A binder for this HTH araC/xylS-type domain-containing protein from Actinomycetota has to cover a small hydrophobic patch while accommodating the lysines and arginines around it. The starting design is a 64-residue minibinder that lays its second helix across this surface.

Target sequence: MRPTTNERREDLLREALEIMHAEHGTPLELDDIARRIATSRRHLQRVFRELHGEPFRTALTHIRLDRAAELLAEPSPVKIREVARRVGYQEPAQFAKAFRRRHGLVPSEYRERATASVSA

Starting binder: MSKEELLGEFERFRRRVNREFKRLARRIYARLGETEKVRDVVDVAHILIVYALDDIEDEIKKLP

The two are predicted to dock like this:
């Protein structure tokens, strides 16, 4: 049974998000993802806008910063520079600004609160 | 001074630096307002300080 147009669009989004979650620490481009899942850049861009509710670049930013928050909350001694690197941020200014915009706190304060809650 | 003693002293220094930076940030906000631009400048300075302190700690940990 062939999938409907809507089922195909949902499959494309799921496949794209899986790639993004696995590879968010790399310089990931929409064109490369579209090629890998056998669709056009334009079509995948529409899928993100219409089904996911936000553009690809915004979705990738949110995935990266949410993963960064998870790493900061672990009791692991991973340094903040390494957290930034793992989630695809090479510049400390860009990481600090994006992280505060997403989570309301700078990375060091986020870690402090997350680990203090575990200790309490 | 042993490596362990030096790390302990460094950790107290790190806490002091972070505390004093927060105090300075509050005074900056009181005078300039806590706009997005001012927060961005303060946040960038803070993360660079954190990176520098971590680099120092790494060098201490390499001591025999």
């Amino acid at each position: 049974m062939r999938p409907t147009t809507n089922e195909r669009r949902e499959d494309l989004l799921r496949e794209a998000l899986e790639i993004m979650h696995a590879e968010h620490g790399t310089p990931l481009e929409l064109d490369d993802i579209a090629r890998r899942i056998a669709t056009s850049r334009r079509h995948l861009q529409r899928v993100f806008r219409e089904l996911h509710g936000e553009p690809f670049r915004t979705a990738l930013t949110h995935i990266r910063l949410d993963r960064a928050a998870e790493l900061l909350a672990e009791p692991s001694p991973v340094k903040i520079r390494e957290v930034a690197r793992r989630v695809g941020y090479q510049e400390p200014a860009q990481f600090a600004k994006a992280f505060r915009r997403r989570h309301g706190l700078v990375p060091s304060e986020y870690r402090e609160r997350a680990t203090a809650s575990v200790s309490a | 001074m042993s490596k362990e003693e030096l790390l302990g002293e460094f950790e107290r220094f790190r806490r002091r630096v972070n505390r004093e930076f927060k105090r300075l940030a509050r005074r900056i906000y009181a005078r300039l307002g806590e706009t997005e631009k001012v927060r961005d400048v303060v946040d960038v300075a803070h993360i660079l300080i954190v990176y520098a302190l971590d680099d120092i700690e790494d060098e201490i940990k390499k001591l025999p």

All structures and outcomes here are computed: a model's assessment of the predicted interface decides each verdict, with no assay behind it. Every swap is in the binder, and each mutant is built on and compared with the current lead.

## Mutant 1: D43→A

With D43→A, predicted affinity increases greatly. The aspartate lay against target V106 and formed a salt bridge with target R100. Alanine still touches R100 and now meets target A96, while binder E36 and D40 take over the pairing with R100, E36 leaving target R101 to do so. A methyl group probably suits this partly nonpolar spot better than a carboxylate, which is costly to strip of water. This becomes the current lead.

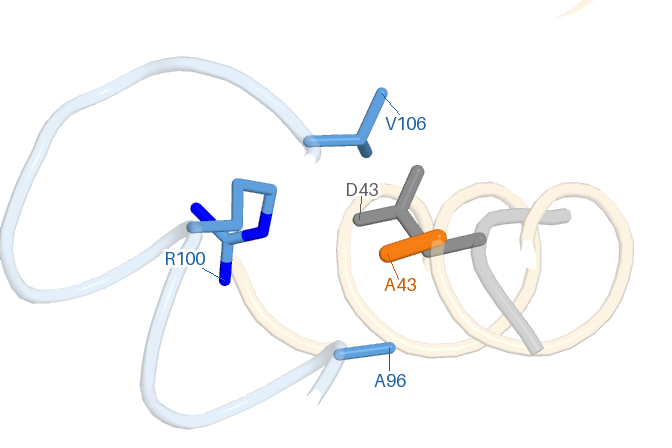
D43→A beside target A96, R100 and V106, with the old side chain in gray, the new one in orange and target residues in blue. Throughout, dashed lines are the polar contacts of just the one model drawn; the text goes by what most predictions agree on, which may be fewer bonds.

## Mutant 2: L48→Y

L48→Y leaves predicted affinity essentially unchanged. Leucine and tyrosine both rest on target P92, so the larger ring seems to be tolerated without finding a new partner. The current lead keeps leucine.

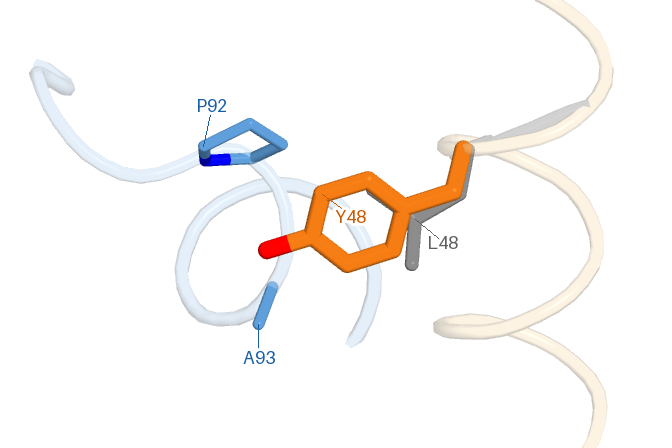
L48→Y with target P92 and A93.

## Mutant 3: E36→D and D54→R

Together, E36→D and D54→R are expected to hurt badly, and neither is kept. Binder E36 paired with target R100 and binder D54 lay against target K79, but the mutant cannot be placed reliably. A shorter acid may struggle to reach its partner, and an arginine near K79 may be repelled; either could be responsible.

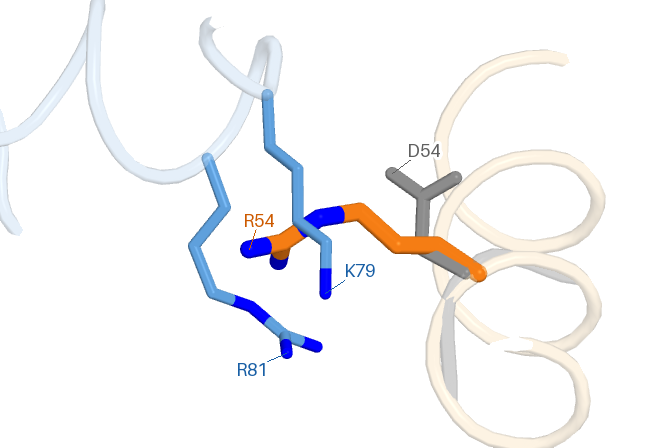
D54→R near target K79 and R81, with the mutant overlaid on the earlier design's pose.

## Mutant 4: H46→Y and Y51→E

Predicted affinity is far lower with H46→Y and Y51→E, so the current lead stands. Binder H46 touched target V106 and hydrogen-bonded to target S108, while binder Y51 covered target I80, R81 and P92. No trustworthy arrangement emerges for the mutant. Glutamate is plausibly a poor substitute for a ring on that largely nonpolar surface, even beside an arginine, though the tyrosine at 46 may share the blame.

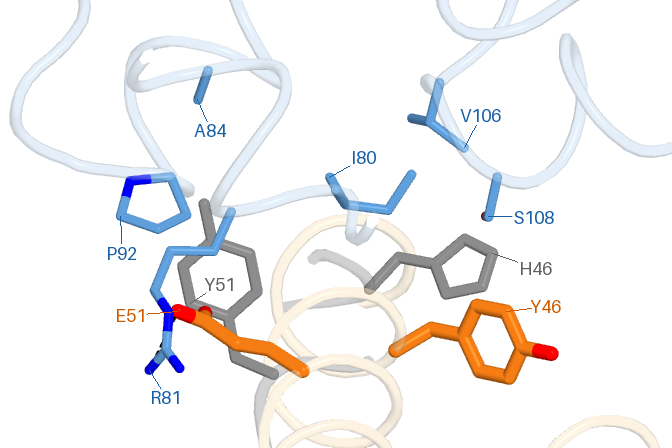
Y51→E and H46→Y among target I80, R81, A84, P92, V106 and S108.

## Mutant 5: K22→L and I47→T

K22→L with I47→T sharply decreases predicted affinity. On the binder's first helix, L22 still touches target E109 but loses the lysine's salt bridge to target E112. Binder I47 reached target I80, P92, F95 and A96, whereas threonine reaches only A96, and binder A43 loses its own contact with that alanine. Thinner hydrophobic packing is a likely cause, though it cannot be separated from the missing charge pair. Both swaps are dropped.

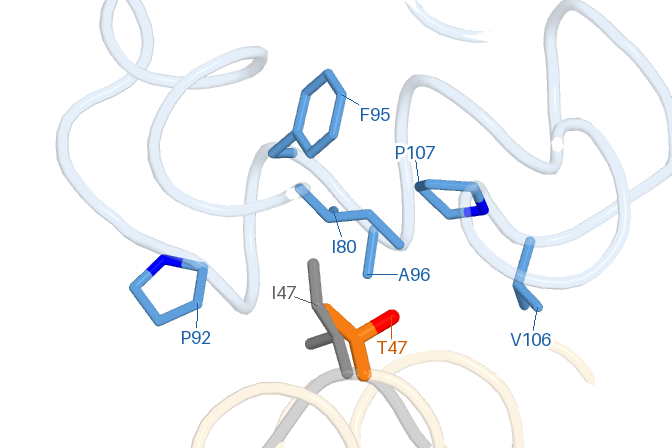
I47→T amid target I80, P92, F95, A96, V106 and P107.

## Mutant 6: A43→S

A43→S lowers predicted affinity. Where alanine sat snugly against target A96 and R100, serine only grazes them and target V106. Its hydroxyl presumably gives up water without a good hydrogen bond in return, so alanine stays.

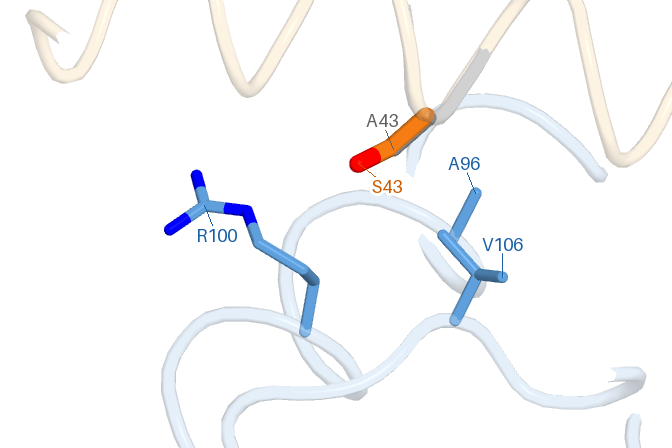
A43→S next to target A96, R100 and V106.

## Mutant 7: D54→Y

After D54→Y, predicted affinity is much lower, and the swap is discarded. The aspartate lay against target K79; the tyrosine mutant has no dependable docking to inspect. Losing a negative charge near the lysine could matter, as could the added bulk.

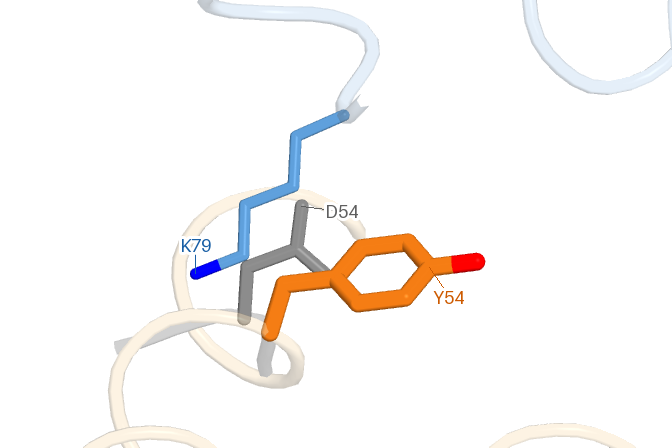
D54→Y beside target K79, with the mutant superimposed on the earlier design's pose.

## Mutant 8: R39→Q

R39→Q makes no appreciable difference to predicted affinity. The arginine held its positive charge close to target R100, while glutamine keeps the contact and adds a hydrogen bond. That looks like better chemistry, so the contacts do not explain the flat result. The current lead is unchanged.

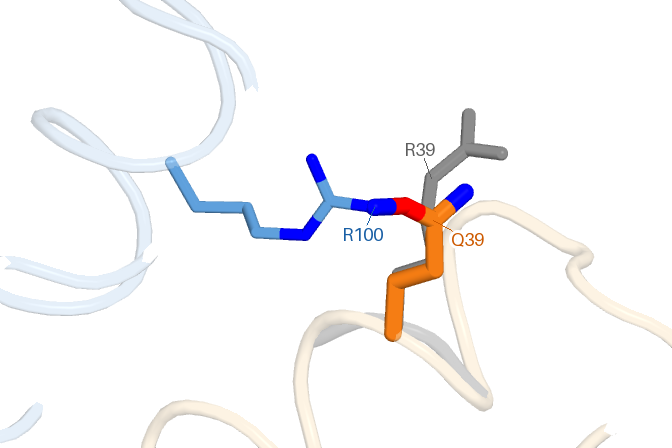
R39→Q alongside target R100.

## Mutant 9: E36→W, V50→I and Y51→E

Combining E36→W, V50→I and Y51→E is expected to hurt severely, and none is carried forward. The modelled complex is too uncertain to read. The swaps remove an acid that paired with target R100, enlarge a valine that merely brushed target I80 and S108, and take away the ring over target I80, R81 and P92. Y51→E also featured in mutant 4, which casts suspicion on it without isolating it.

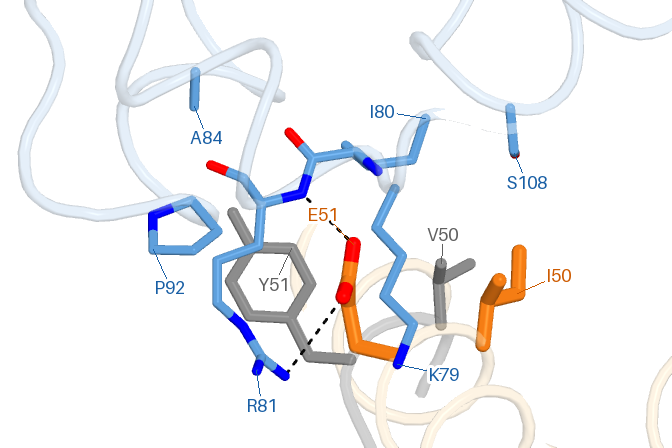
Y51→E and V50→I with target K79, I80, R81, A84, P92 and S108.

## Mutant 10: R39→K and Y51→T

Predicted affinity decreases with R39→K and Y51→T. Lysine preserves the like-charge encounter with target R100. Threonine touches target R81 and P92 but no longer I80, and binder A43, I47 and L48 lose contact with target A96, F95 and P92, respectively. This suggests that the tyrosine helps seat the whole helix, although the lysine may contribute to the loss. Neither swap is retained.

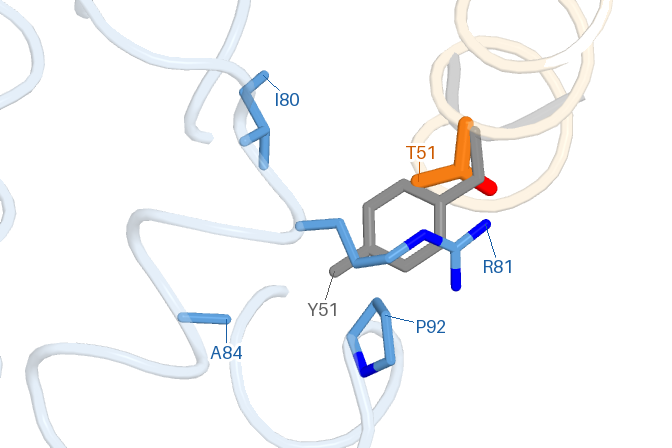
Y51→T near target I80, R81, A84 and P92.

## Mutant 11: A43→Q

A43→Q brings a large decrease in predicted affinity. Alanine fitted against target A96 and R100, but with glutamine the binder's position becomes uncertain. Taken with aspartate and serine, this points to a tight spot that disfavors both bulk and polarity. The current lead keeps A43.

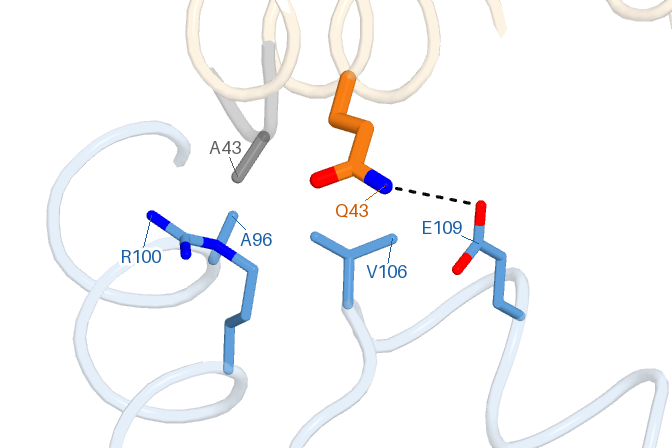
A43→Q among target A96, R100, V106 and E109.

## Mutant 12: N18→L, R39→Q and L48→Y

Predicted affinity is higher with N18→L, R39→Q and L48→Y, and all three enter the current lead. Binder Q39 hydrogen-bonds to target R100 in place of the like-charge contact, binder Y48 rests on target P92 as leucine did, and binder H46 now also touches target E109. Position 18, on the binder's first helix, has no persistent target contact before or after. Since the other two swaps were neutral singly, leucine may help by stabilizing the helix, or small effects may add up.

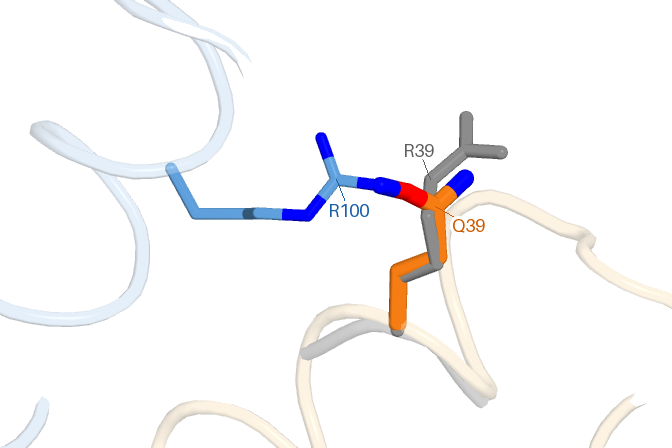
R39→Q and target R100.

## Mutant 13: H46→F and Y48→F

With H46→F and Y48→F, predicted affinity holds about level, and neither is adopted. Binder F48 still meets target P92, so that contact needs no hydroxyl. Binder F46 keeps target V106 but gives up target E109 and the hydrogen bond to target S108, while binder V50 settles against target I80. These losses and gains may cancel.

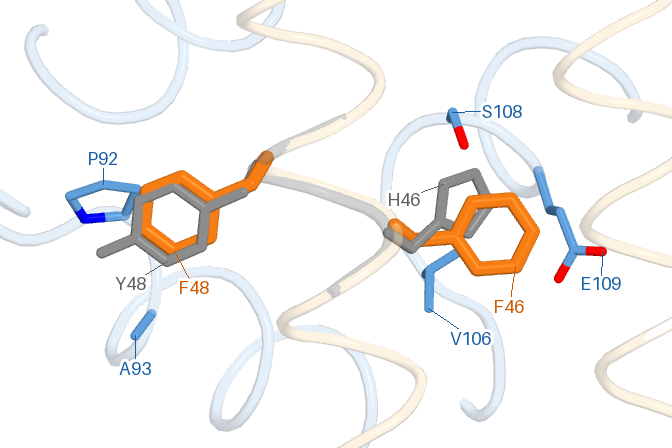
H46→F and Y48→F with target P92, A93, V106, S108 and E109.

## Mutant 14: V44→L and I47→M

V44→L plus I47→M lowers predicted affinity steeply, and the pair is set aside. Binder V44 lay on target A93 and K97, and binder I47 nestled among target I80, P92, F95 and A96. The replacements are also hydrophobic, yet they yield no convincing complex. Shape probably matters at one or both positions, where compact, β-branched side chains have given way to longer ones.

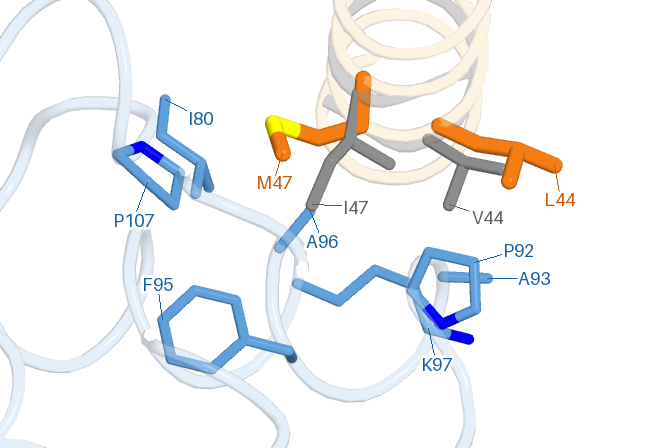
I47→M and V44→L amid target I80, P92, A93, F95, A96, K97 and P107.

## Mutant 15: E34→K and H46→N

E34→K and H46→N together are expected to help, and this mutant becomes the current lead. Asparagine retains histidine's contact with target V106 and its hydrogen bond to target S108, though it no longer touches target E109. Binder V50 closes onto target I80 as in mutant 13, this time with the hydrogen bond intact, which may explain the gain. Binder residue 34 sits in a loop without lasting target contact in either form, but its charge reversal could also contribute.

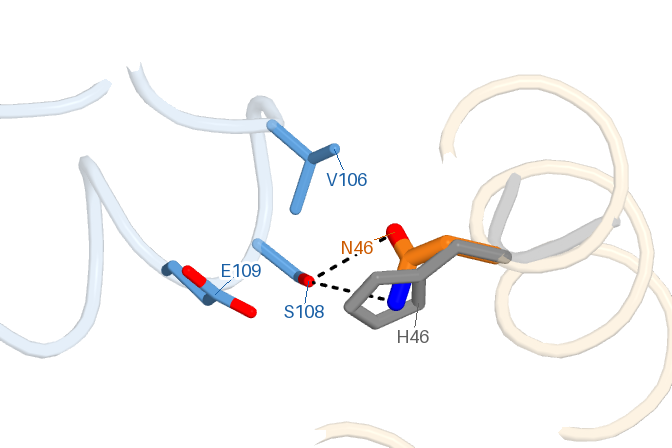
H46→N beside target V106, S108 and E109.

## Mutant 16: D40→Y

Predicted affinity decreases greatly with D40→Y, which is not kept. The aspartate touched target K97 and formed salt bridges with target R100 and R101. Tyrosine keeps only the K97 contact, and binder V44 loses its own hold on that lysine. The ring apparently cannot make up for the missing charge.

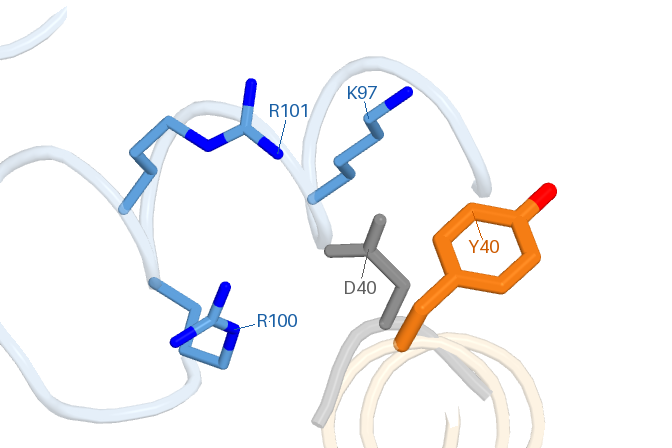
D40→Y with target K97, R100 and R101.

## What the target wants

The best design overall is mutant 15, which carries N18→L, E34→K, R39→Q, D43→A, H46→N and L48→Y. Its predicted affinity is far higher than that of the starting design.

Final binder: MSKEELLGEFERFRRRVLREFKRLARRIYARLGKTEKVQDVVAVANIYIVYALDDIEDEIKKLP

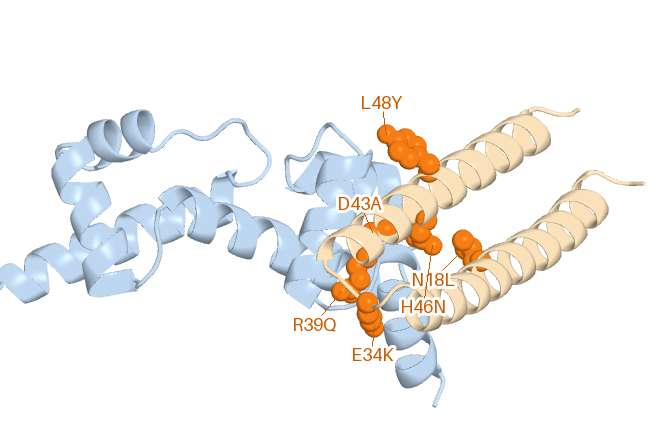
The final complex, with the target in pale blue, the binder in pale orange and side chains that differ from the start as orange spheres.

The predictions favor a helix with a closely fitted nonpolar center: binder A43 against target A96, binder V44 on target A93, and binder I47 among target I80, P92, F95 and A96, with the ring of binder Y51 extending the cover. Around it they favor acids facing the basic rim, with binder E36 and D40 toward target R100 and R101, and binder D54, D55 and D58 toward target K79 and R81. Of these, D40 and D54 have the support of single swaps. Binder K22 adds a salt bridge to target E112.

The best design uses neutral amides at binder positions 39 and 46 to hydrogen-bond with target R100 and S108, while position 48 accepts leucine or an aromatic ring. The predictions argue against polar or larger residues at binder position 43 and bulky replacements for the acids at 40 and 54. Less certainly, because those swaps came in combinations, they also disfavor reshaping 44 and 47 or removing the ring at 51.